Scientist: How does the starting nanobody sit on its target, an Actinomycetes toxin of the PemK/MazF family?

Target: MRRGEIWTVLADGYARKPRPVVVVQNDEIEGFDSTVVCLMISFTSDDMTTRVKVPPTAQNGLIKISWVMTEKILAVHTSALGQRIGILEDDVMRQVEKKLAHVLAL

Starting nanobody, numbered sequentially: EVQLLESGGGEVQPGGSLRLSCAASGFTFSNYAMSWYRQAPGKQREWVSTISDDGTTLYAESVKGRFTISRDNAKNTLYLQMSSLRAEDTAVYYCAKAREGIDFGSRYERFYDYWGQGTLVTVKP

Structure prediction before any mutation:
């Protein structure tokens, strides 16, 4: 998996929905069985300073307007990633990077 | 019982137009993303277009600008308006219902739980 890719996170239990995440880990960081992701949502919400609006495209594989939540950063084991569904556009990924720097006070 | 019934296929000359319909029943149609797929003889089934429950539309590059997906939630019907048809558009066209809560992955058949029987579109050489 590479930075900017959107993947589903595998959920235990039959009732849990697959959830999209975007890989934000630097591709130069190798040798781990985990990667750093941001959670995504697809429900209607107000713009927040930490969230990046993502219009759906054939490239990114989203069906609805979605948001990268740069305040919801987590490490996931690579075995928990299911289906690669697309890749964020470069301009969207640059916005994500800017919001991440803000969230992390860098 | 979920049912999806495609219609509107037929034979058409290159450059012609057809309108496909998919009548849906057995579920709350307005709550789900819906897609058209197609399968040419000897080829894998491929994604054509998706319309979300909120009306957002997406198209495969090969059909963009020529095909228009739409839905009528009052009639529980999905449509595909096809224009500028080419020989390579010849295929069986399938209507597909996305699984509950799926707002992504339109090109992956695993995210669809019900499929119609298909309607044949033939574009003459």
């Amino acid at each position: 998996m590479r930075r900017g890719e959107i993947w589903t996170v595998l959920a235990d239990g039959y009732a849990r929905k697959p959830r999209p995440v975007v890989v934000v880990q630097n591709d130069e960081i190798e040798g781990f069985d985990s990667t750093v992701v941001c959670l995504m949502i697809s429900f209607t919400s107000d713009d927040m300073t930490t969230r990046v609006k993502v219009p759906p495209t054939a490239q990114n594989g989203l069906i609805k307007i979605s948001w990268v939540m740069t305040e919801k950063i987590l490490a996931v084991h690579t075995s928990a990633l299911g289906q690669r569904i697309g890749i964020l556009e470069d301009d969207v990924m640059r916005q994500v990077e800017k919001k991440l720097a803000h969230v992390l006070a860098l | 019982e979920v049912q999806l019934l495609e219609s509107g296929g037929g034979e058409v000359q290159p450059g012609g137009s057809l309108r496909l319909s998919c009548a849906a029943s057995g579920f709350t149609f307005s709550n789900y993303a819906m897609s058209w797929y197609r399968q040419a003889p000897g080829k894998q089934r491929e994604w054509v277009s998706t319309i979300s429950d909120d009306g957002t539309t997406l198209y495969a590059e090969s059909v963009k600008g020529r095909f228009t997906i739409s839905r009528d939630n009052a009639k529980n019907t999905l449509y595909l308006q096809m224009s500028s048809l080419r020989a390579e558009d010849t295929a069986v066209y399938y209507c597909a219902k996305a699984r509950e809560g799926i707002d992504f992955g339109s090109r992956y058949e695993r995210f669809y739980d019900y499929w119609g029987q298909g309607t044949l579109v033939t574009v003459k050489p």

Colleague: Its CDR3 loop lays Phe104 against target Thr8, Pro18, Pro20, Leu62 and Ile85, while CDR2 meets the target loop around Ile63. Structures and outcomes here are all computed, not measured in an assay. Each design builds on the best so far, the reference, and is compared with it.

Scientist: Binder Thr56 grazes target Pro56 and Ile63, and Phe104 covers that mostly hydrophobic patch. Does Thr56Arg/Phe104Val affect binding at all?

Colleague: Yes, it greatly weakens predicted binding. No reliable pose emerges. Valine may be too small for the patch, though arginine could contribute.

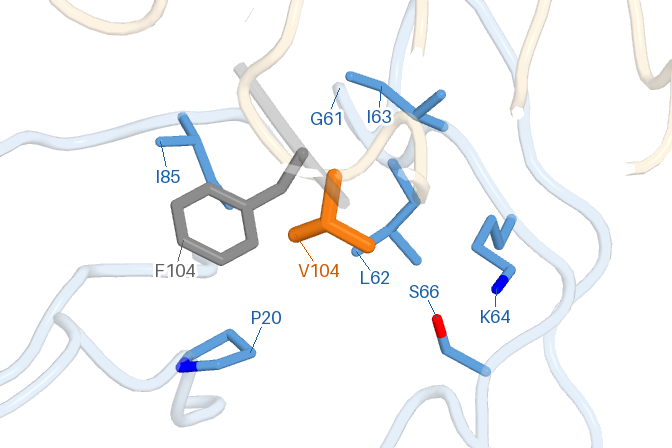
Phe104Val overlaid on the reference pose near target Pro20, Leu62 and Ile85, with the old side chain gray, the new orange and target residues blue. Throughout, dashed lines are the polar contacts of just the one model drawn; the description keeps to bonds found in a majority of the models.

Scientist: Binder Tyr108 lies against target Gln83, Arg84 and Ile85, hydrogen-bonding to Arg84's backbone. How does Thr56Ile/Tyr108Asn fare?

Colleague: Far worse in the prediction, with no clear placement. Asparagine probably lacks the ring's reach and surface.

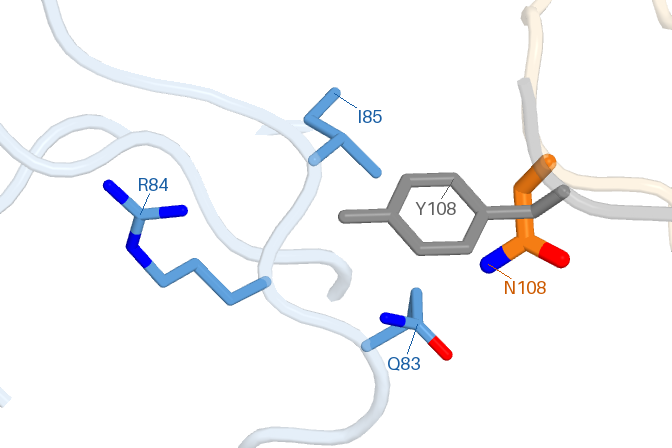
Tyr108Asn overlaid on the reference pose beside target Gln83, Arg84 and Ile85.

Scientist: Binder Asp53 forms a salt bridge with target Lys64. What's the likely effect of Asp53Glu/Tyr108Leu?

Colleague: Likely a large loss in binding. The pose is uncertain. Glutamate keeps the charge, so I suspect the missing tyrosine ring and hydroxyl, but neither change is isolated.

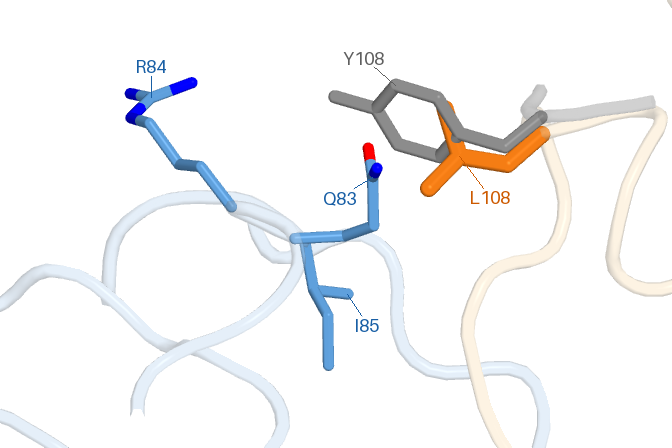
Tyr108Leu beside target Gln83, Arg84 and Ile85.

Scientist: Binder Thr50 rests on target Ile63, and binder Arg110 hydrogen-bonds to target Gln83. Does Thr50Met/Arg110His do anything?

Colleague: Yes, modelled binding falls sharply, without a dependable pose. Methionine might crowd Ile63, or histidine might suit its surroundings poorly.

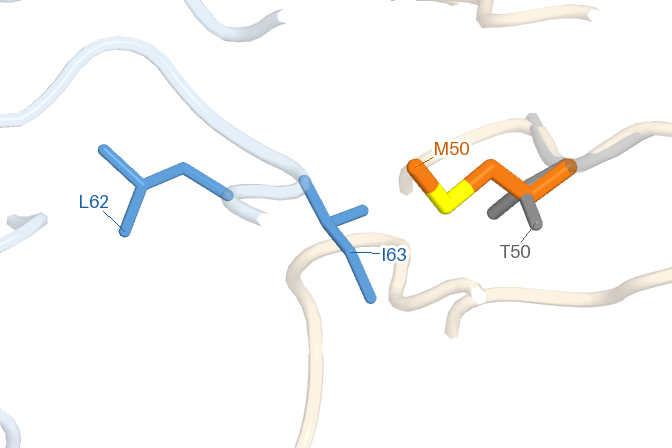
Thr50Met overlaid on the reference pose near target Leu62 and Ile63.

Scientist: Binder Gly105 shares a backbone hydrogen bond with target Gly61. How does Gly105Ser/Tyr108Leu compare?

Colleague: It is predicted to fare far worse, and its contacts are unresolved. Serine may disturb a backbone shape that glycine allows, while leucine again removes tyrosine's hydroxyl.

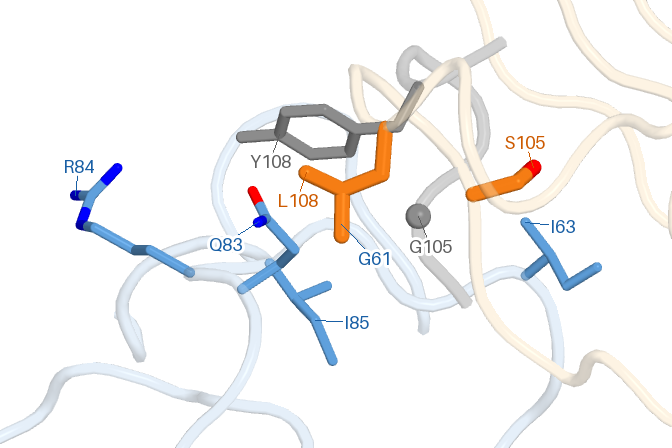
Gly105Ser/Tyr108Leu near target Gly61, Arg84 and Ile85.

Scientist: What about Phe104Ile/Arg110Gln, at the target's hydrophobic patch and Gln83?

Colleague: Likely a large loss, with no convincing pose. Isoleucine is hydrophobic, but its branched shape may substitute poorly for a flat ring. Glutamine's share is unknown.

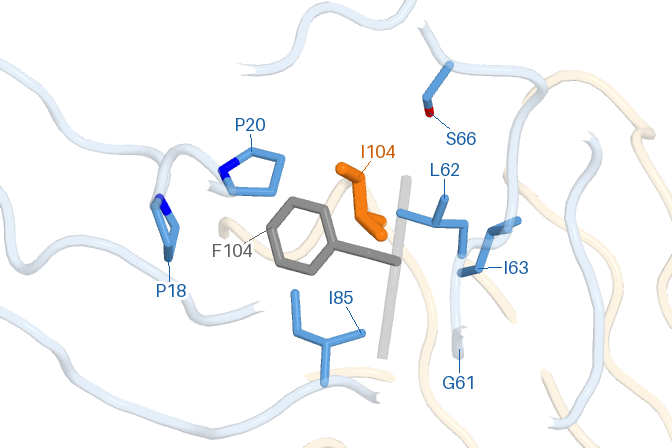
Phe104Ile among target Pro18, Pro20, Leu62 and Ile85.

Scientist: Binder Ser52 brushes target Ile63 and Lys64, and Thr56 also makes only light contact. Does Ser52Ile/Thr56Val matter?

Colleague: Yes, expected binding is much weaker, and the placement is unclear. Such slight contacts don't explain it, though CDR2 may need small polar residues here.

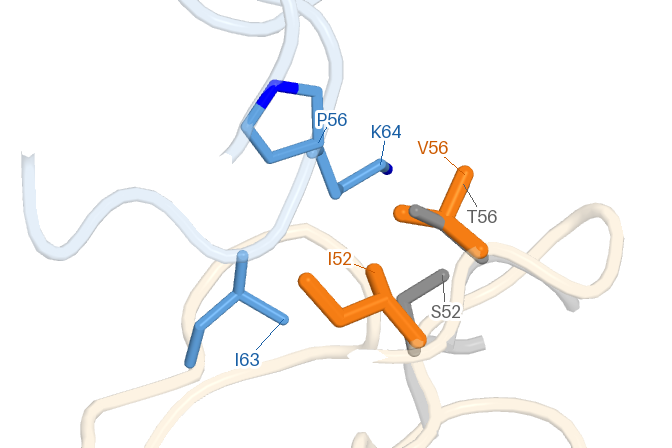
Ser52Ile/Thr56Val overlaid on the reference pose near target Pro56, Ile63 and Lys64.

Scientist: Binder Gly101 skims target Lys17. Binder Asp103 touches target Ser42 and Lys64, hydrogen-bonding to Ser42 and, backbone to backbone, Ile63. How does Gly101Tyr/Asp103Leu fare?

Colleague: Far worse, as computed, with no trustworthy pose. Leucine's side chain cannot hydrogen-bond to Ser42, and tyrosine may crowd the loop.

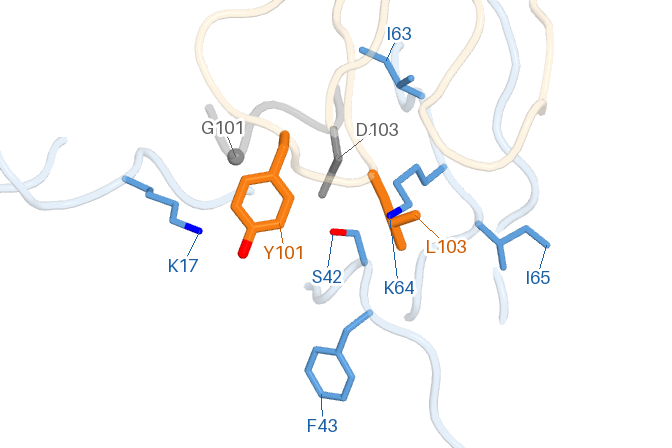
Gly101Tyr/Asp103Leu overlaid on the reference pose near target Lys17, Ser42 and Lys64.

Scientist: What's the likely effect of Thr50Leu/Gly105Lys, where the binder meets target Ile63 and Gly61?

Colleague: Likely a large loss. No definite arrangement emerges. Both changes add bulk where the chains approach closely, so crowding is plausible.

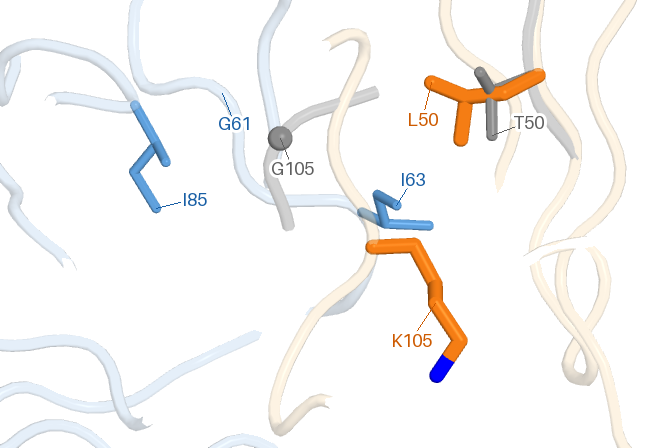
Thr50Leu/Gly105Lys overlaid on the reference pose near target Gly61, Ile63 and Ile85.

Scientist: Binder Tyr59 just reaches target Ala58. Does Tyr59Leu/Asp103Glu, which also lengthens the acid beside target Ser42, alter binding?

Colleague: Yes, it greatly weakens predicted binding and leaves the pose in doubt. The longer acid may fit less well, or Tyr59 may support the nanobody's own structure.

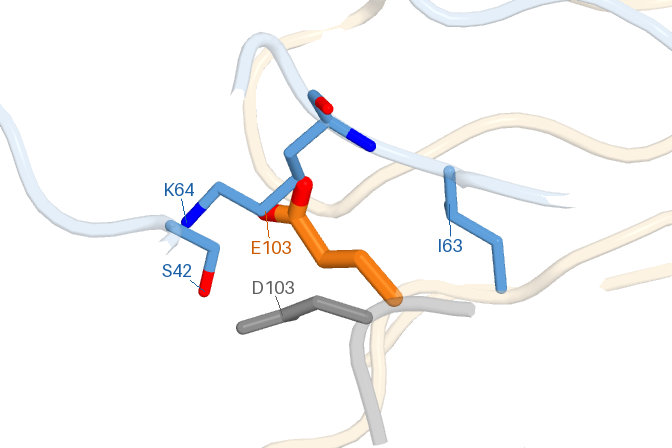
Asp103Glu overlaid on the reference pose near target Ser42, Ile63 and Lys64.

Scientist: Binder Ser106 leans on target Ile63, and binder Arg107 grazes target Ala58. How does Ser106Pro/Arg107Lys fare?

Colleague: Far better in the prediction, so it becomes the reference. Pro106 nestles against target Gly61 and Ile63, while Lys107 has no persistent contact. Binder Trp47 and Leu58 lose their packing against target Ala58 and Pro56, respectively. Proline may stiffen the loop in a suitable shape, though the credit belongs to the pair.

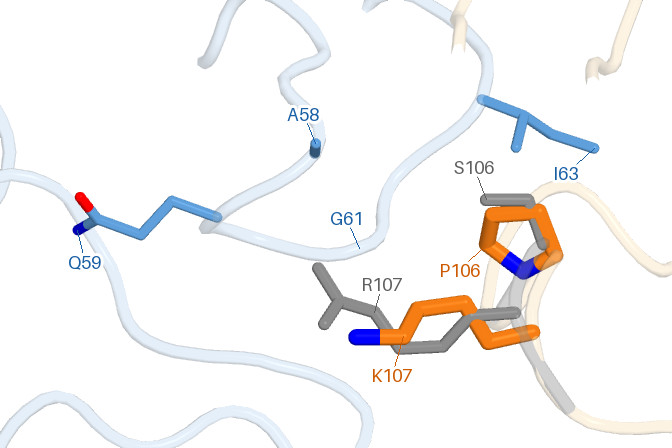
Ser106Pro/Arg107Lys near target Ala58, Gly61 and Ile63.

Scientist: Binder Ala98 has no consistent target contact, and Arg110 now only brushes target Gln83. What should Ala98Ile/Arg110Ser do?

Colleague: Likely a gain in binding, and both changes carry forward. Ile98 lightly touches target Ile63, and Ser110 makes no lasting contact. Binder Thr56 gains packing against target Pro56, as does binder Tyr108 against target Arg84, so the benefit may be indirect.

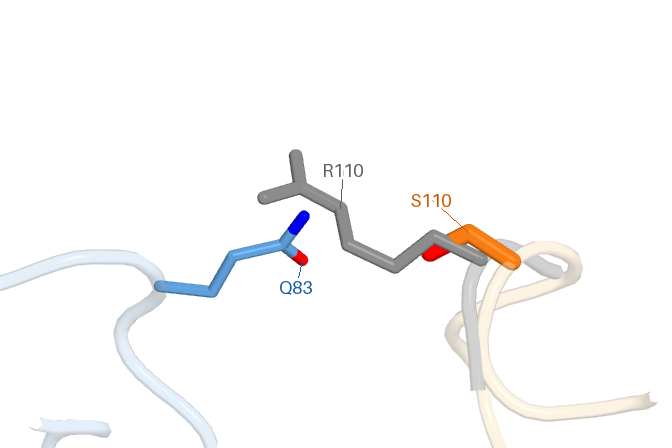
Arg110Ser near target Gln83.

Scientist: In this reference, binder Phe104 still covers its patch and Gly105 still bonds to target Gly61. Does Phe104Val/Gly105Ile do anything?

Colleague: Yes, computed binding drops steeply, with no credible pose. The pair probably removes useful bulk at 104 and adds unwelcome bulk at 105.

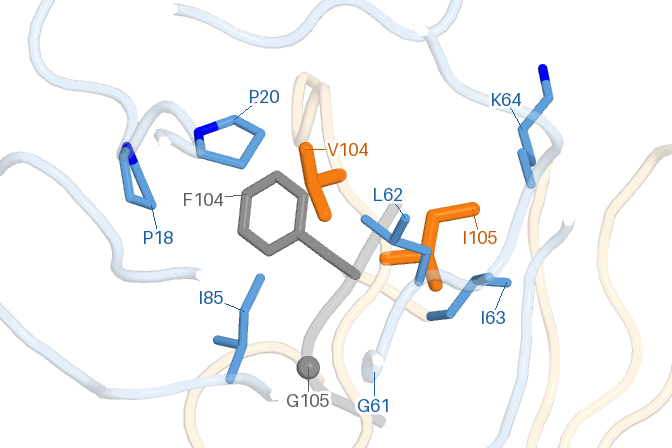
Phe104Val/Gly105Ile overlaid on the reference pose near target Pro20, Gly61 and Ile85.

Scientist: How does Phe104Leu/Tyr108Ala fare, replacing both rings that touch target Ile85?

Colleague: Far worse, as modelled. Leu104 retains packing only with target Pro20 and Ile85, and Ala108 merely skims target Gln83. Binder Thr50 and Thr56 lose their packing, and Asp103 its backbone bond. Binder Lys107 gains a hydrogen bond to target Ala58's backbone and binder Phe111 meets target Thr8, apparently too little to replace the rings.

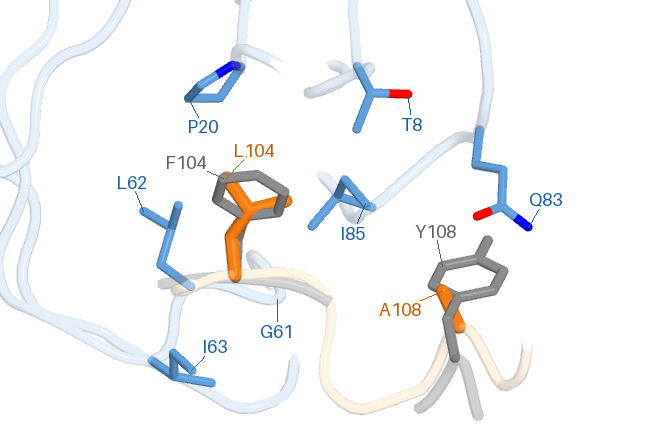
Phe104Leu/Tyr108Ala near target Pro20, Gln83 and Ile85.

Scientist: Binder Asp103 still engages target Ser42, Ile63 and Lys64, while Lys107 now grazes target Ala58. What's the likely effect of Asp103Glu/Lys107Pro?

Colleague: Likely a large loss, without a reliable placement. A second consecutive proline may distort CDR3, and the longer acid may add strain.

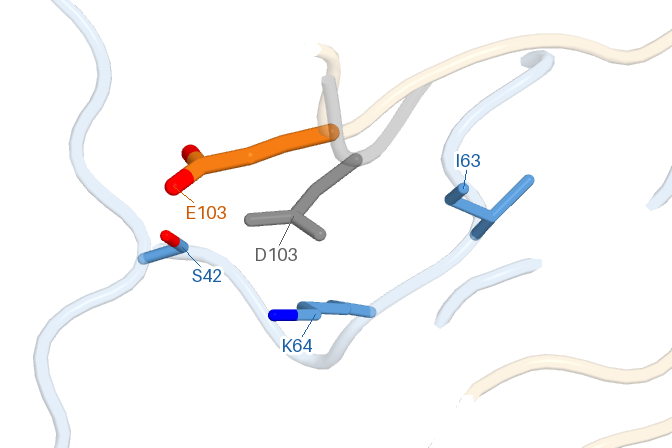
Asp103Glu near target Ser42, Ile63 and Lys64.

Scientist: Does Asp103Glu/Phe104Tyr, changing that same acid and the ring on the hydrophobic patch, affect binding?

Colleague: Yes, it weakens predicted binding. Glu103 keeps both hydrogen bonds and adds a salt bridge to target Lys64. Tyr104 trades packing against target Pro18 for a hydrogen bond to its backbone. These contacts don't explain the loss; burying a hydroxyl or accommodating a longer acid may carry a cost.

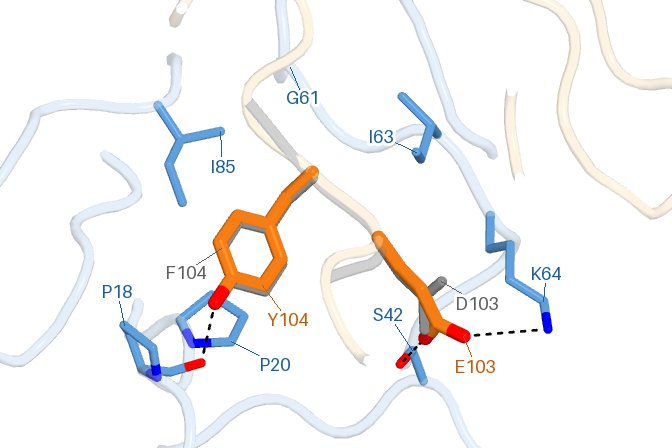
Asp103Glu/Phe104Tyr near target Pro18, Ser42 and Lys64.

Scientist: Which design ranks highest overall?

Colleague: The one carrying Ala98Ile/Ser106Pro/Arg107Lys/Arg110Ser. It is predicted to be far better than the start, with moderate confidence in its interface.

Its sequence: EVQLLESGGGEVQPGGSLRLSCAASGFTFSNYAMSWYRQAPGKQREWVSTISDDGTTLYAESVKGRFTISRDNAKNTLYLQMSSLRAEDTAVYYCAKIREGIDFGPKYESFYDYWGQGTLVTVKP

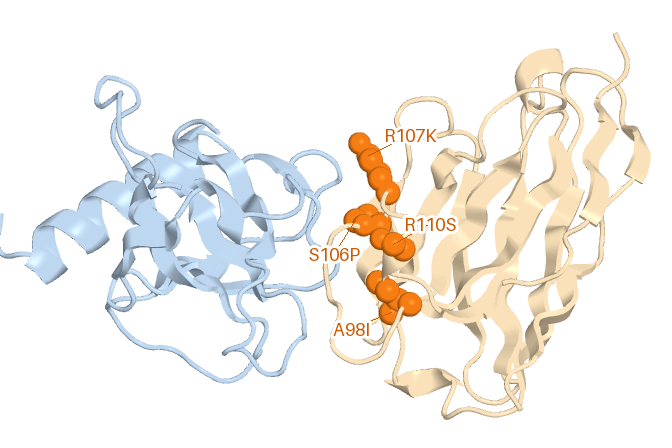
The whole final complex, with the target pale blue, the binder pale orange and side chains that differ from the start as orange spheres.

Scientist: What does this target want from a binder?

Colleague: The changes come in pairs, so individual preferences are inferred. The predictions favor two aromatic anchors: Phe104 on the target's hydrophobic patch, and Tyr108 along target Gln83 to Ile85. They also favor a short acid at binder 103 for target Ser42, glycine at 105 for the backbone bond to target Gly61, and proline at 106 against target Gly61 and Ile63, accompanied by Lys107. Binder Ile98 and Ser110 help together despite little direct contact.

In CDR2, they favor keeping small polar residues at 50, 52 and 56, with Asp53 facing target Lys64. They disfavor shrinking either aromatic anchor, replacing Asp103, or adding bulk at binder positions 50, 52 and 105.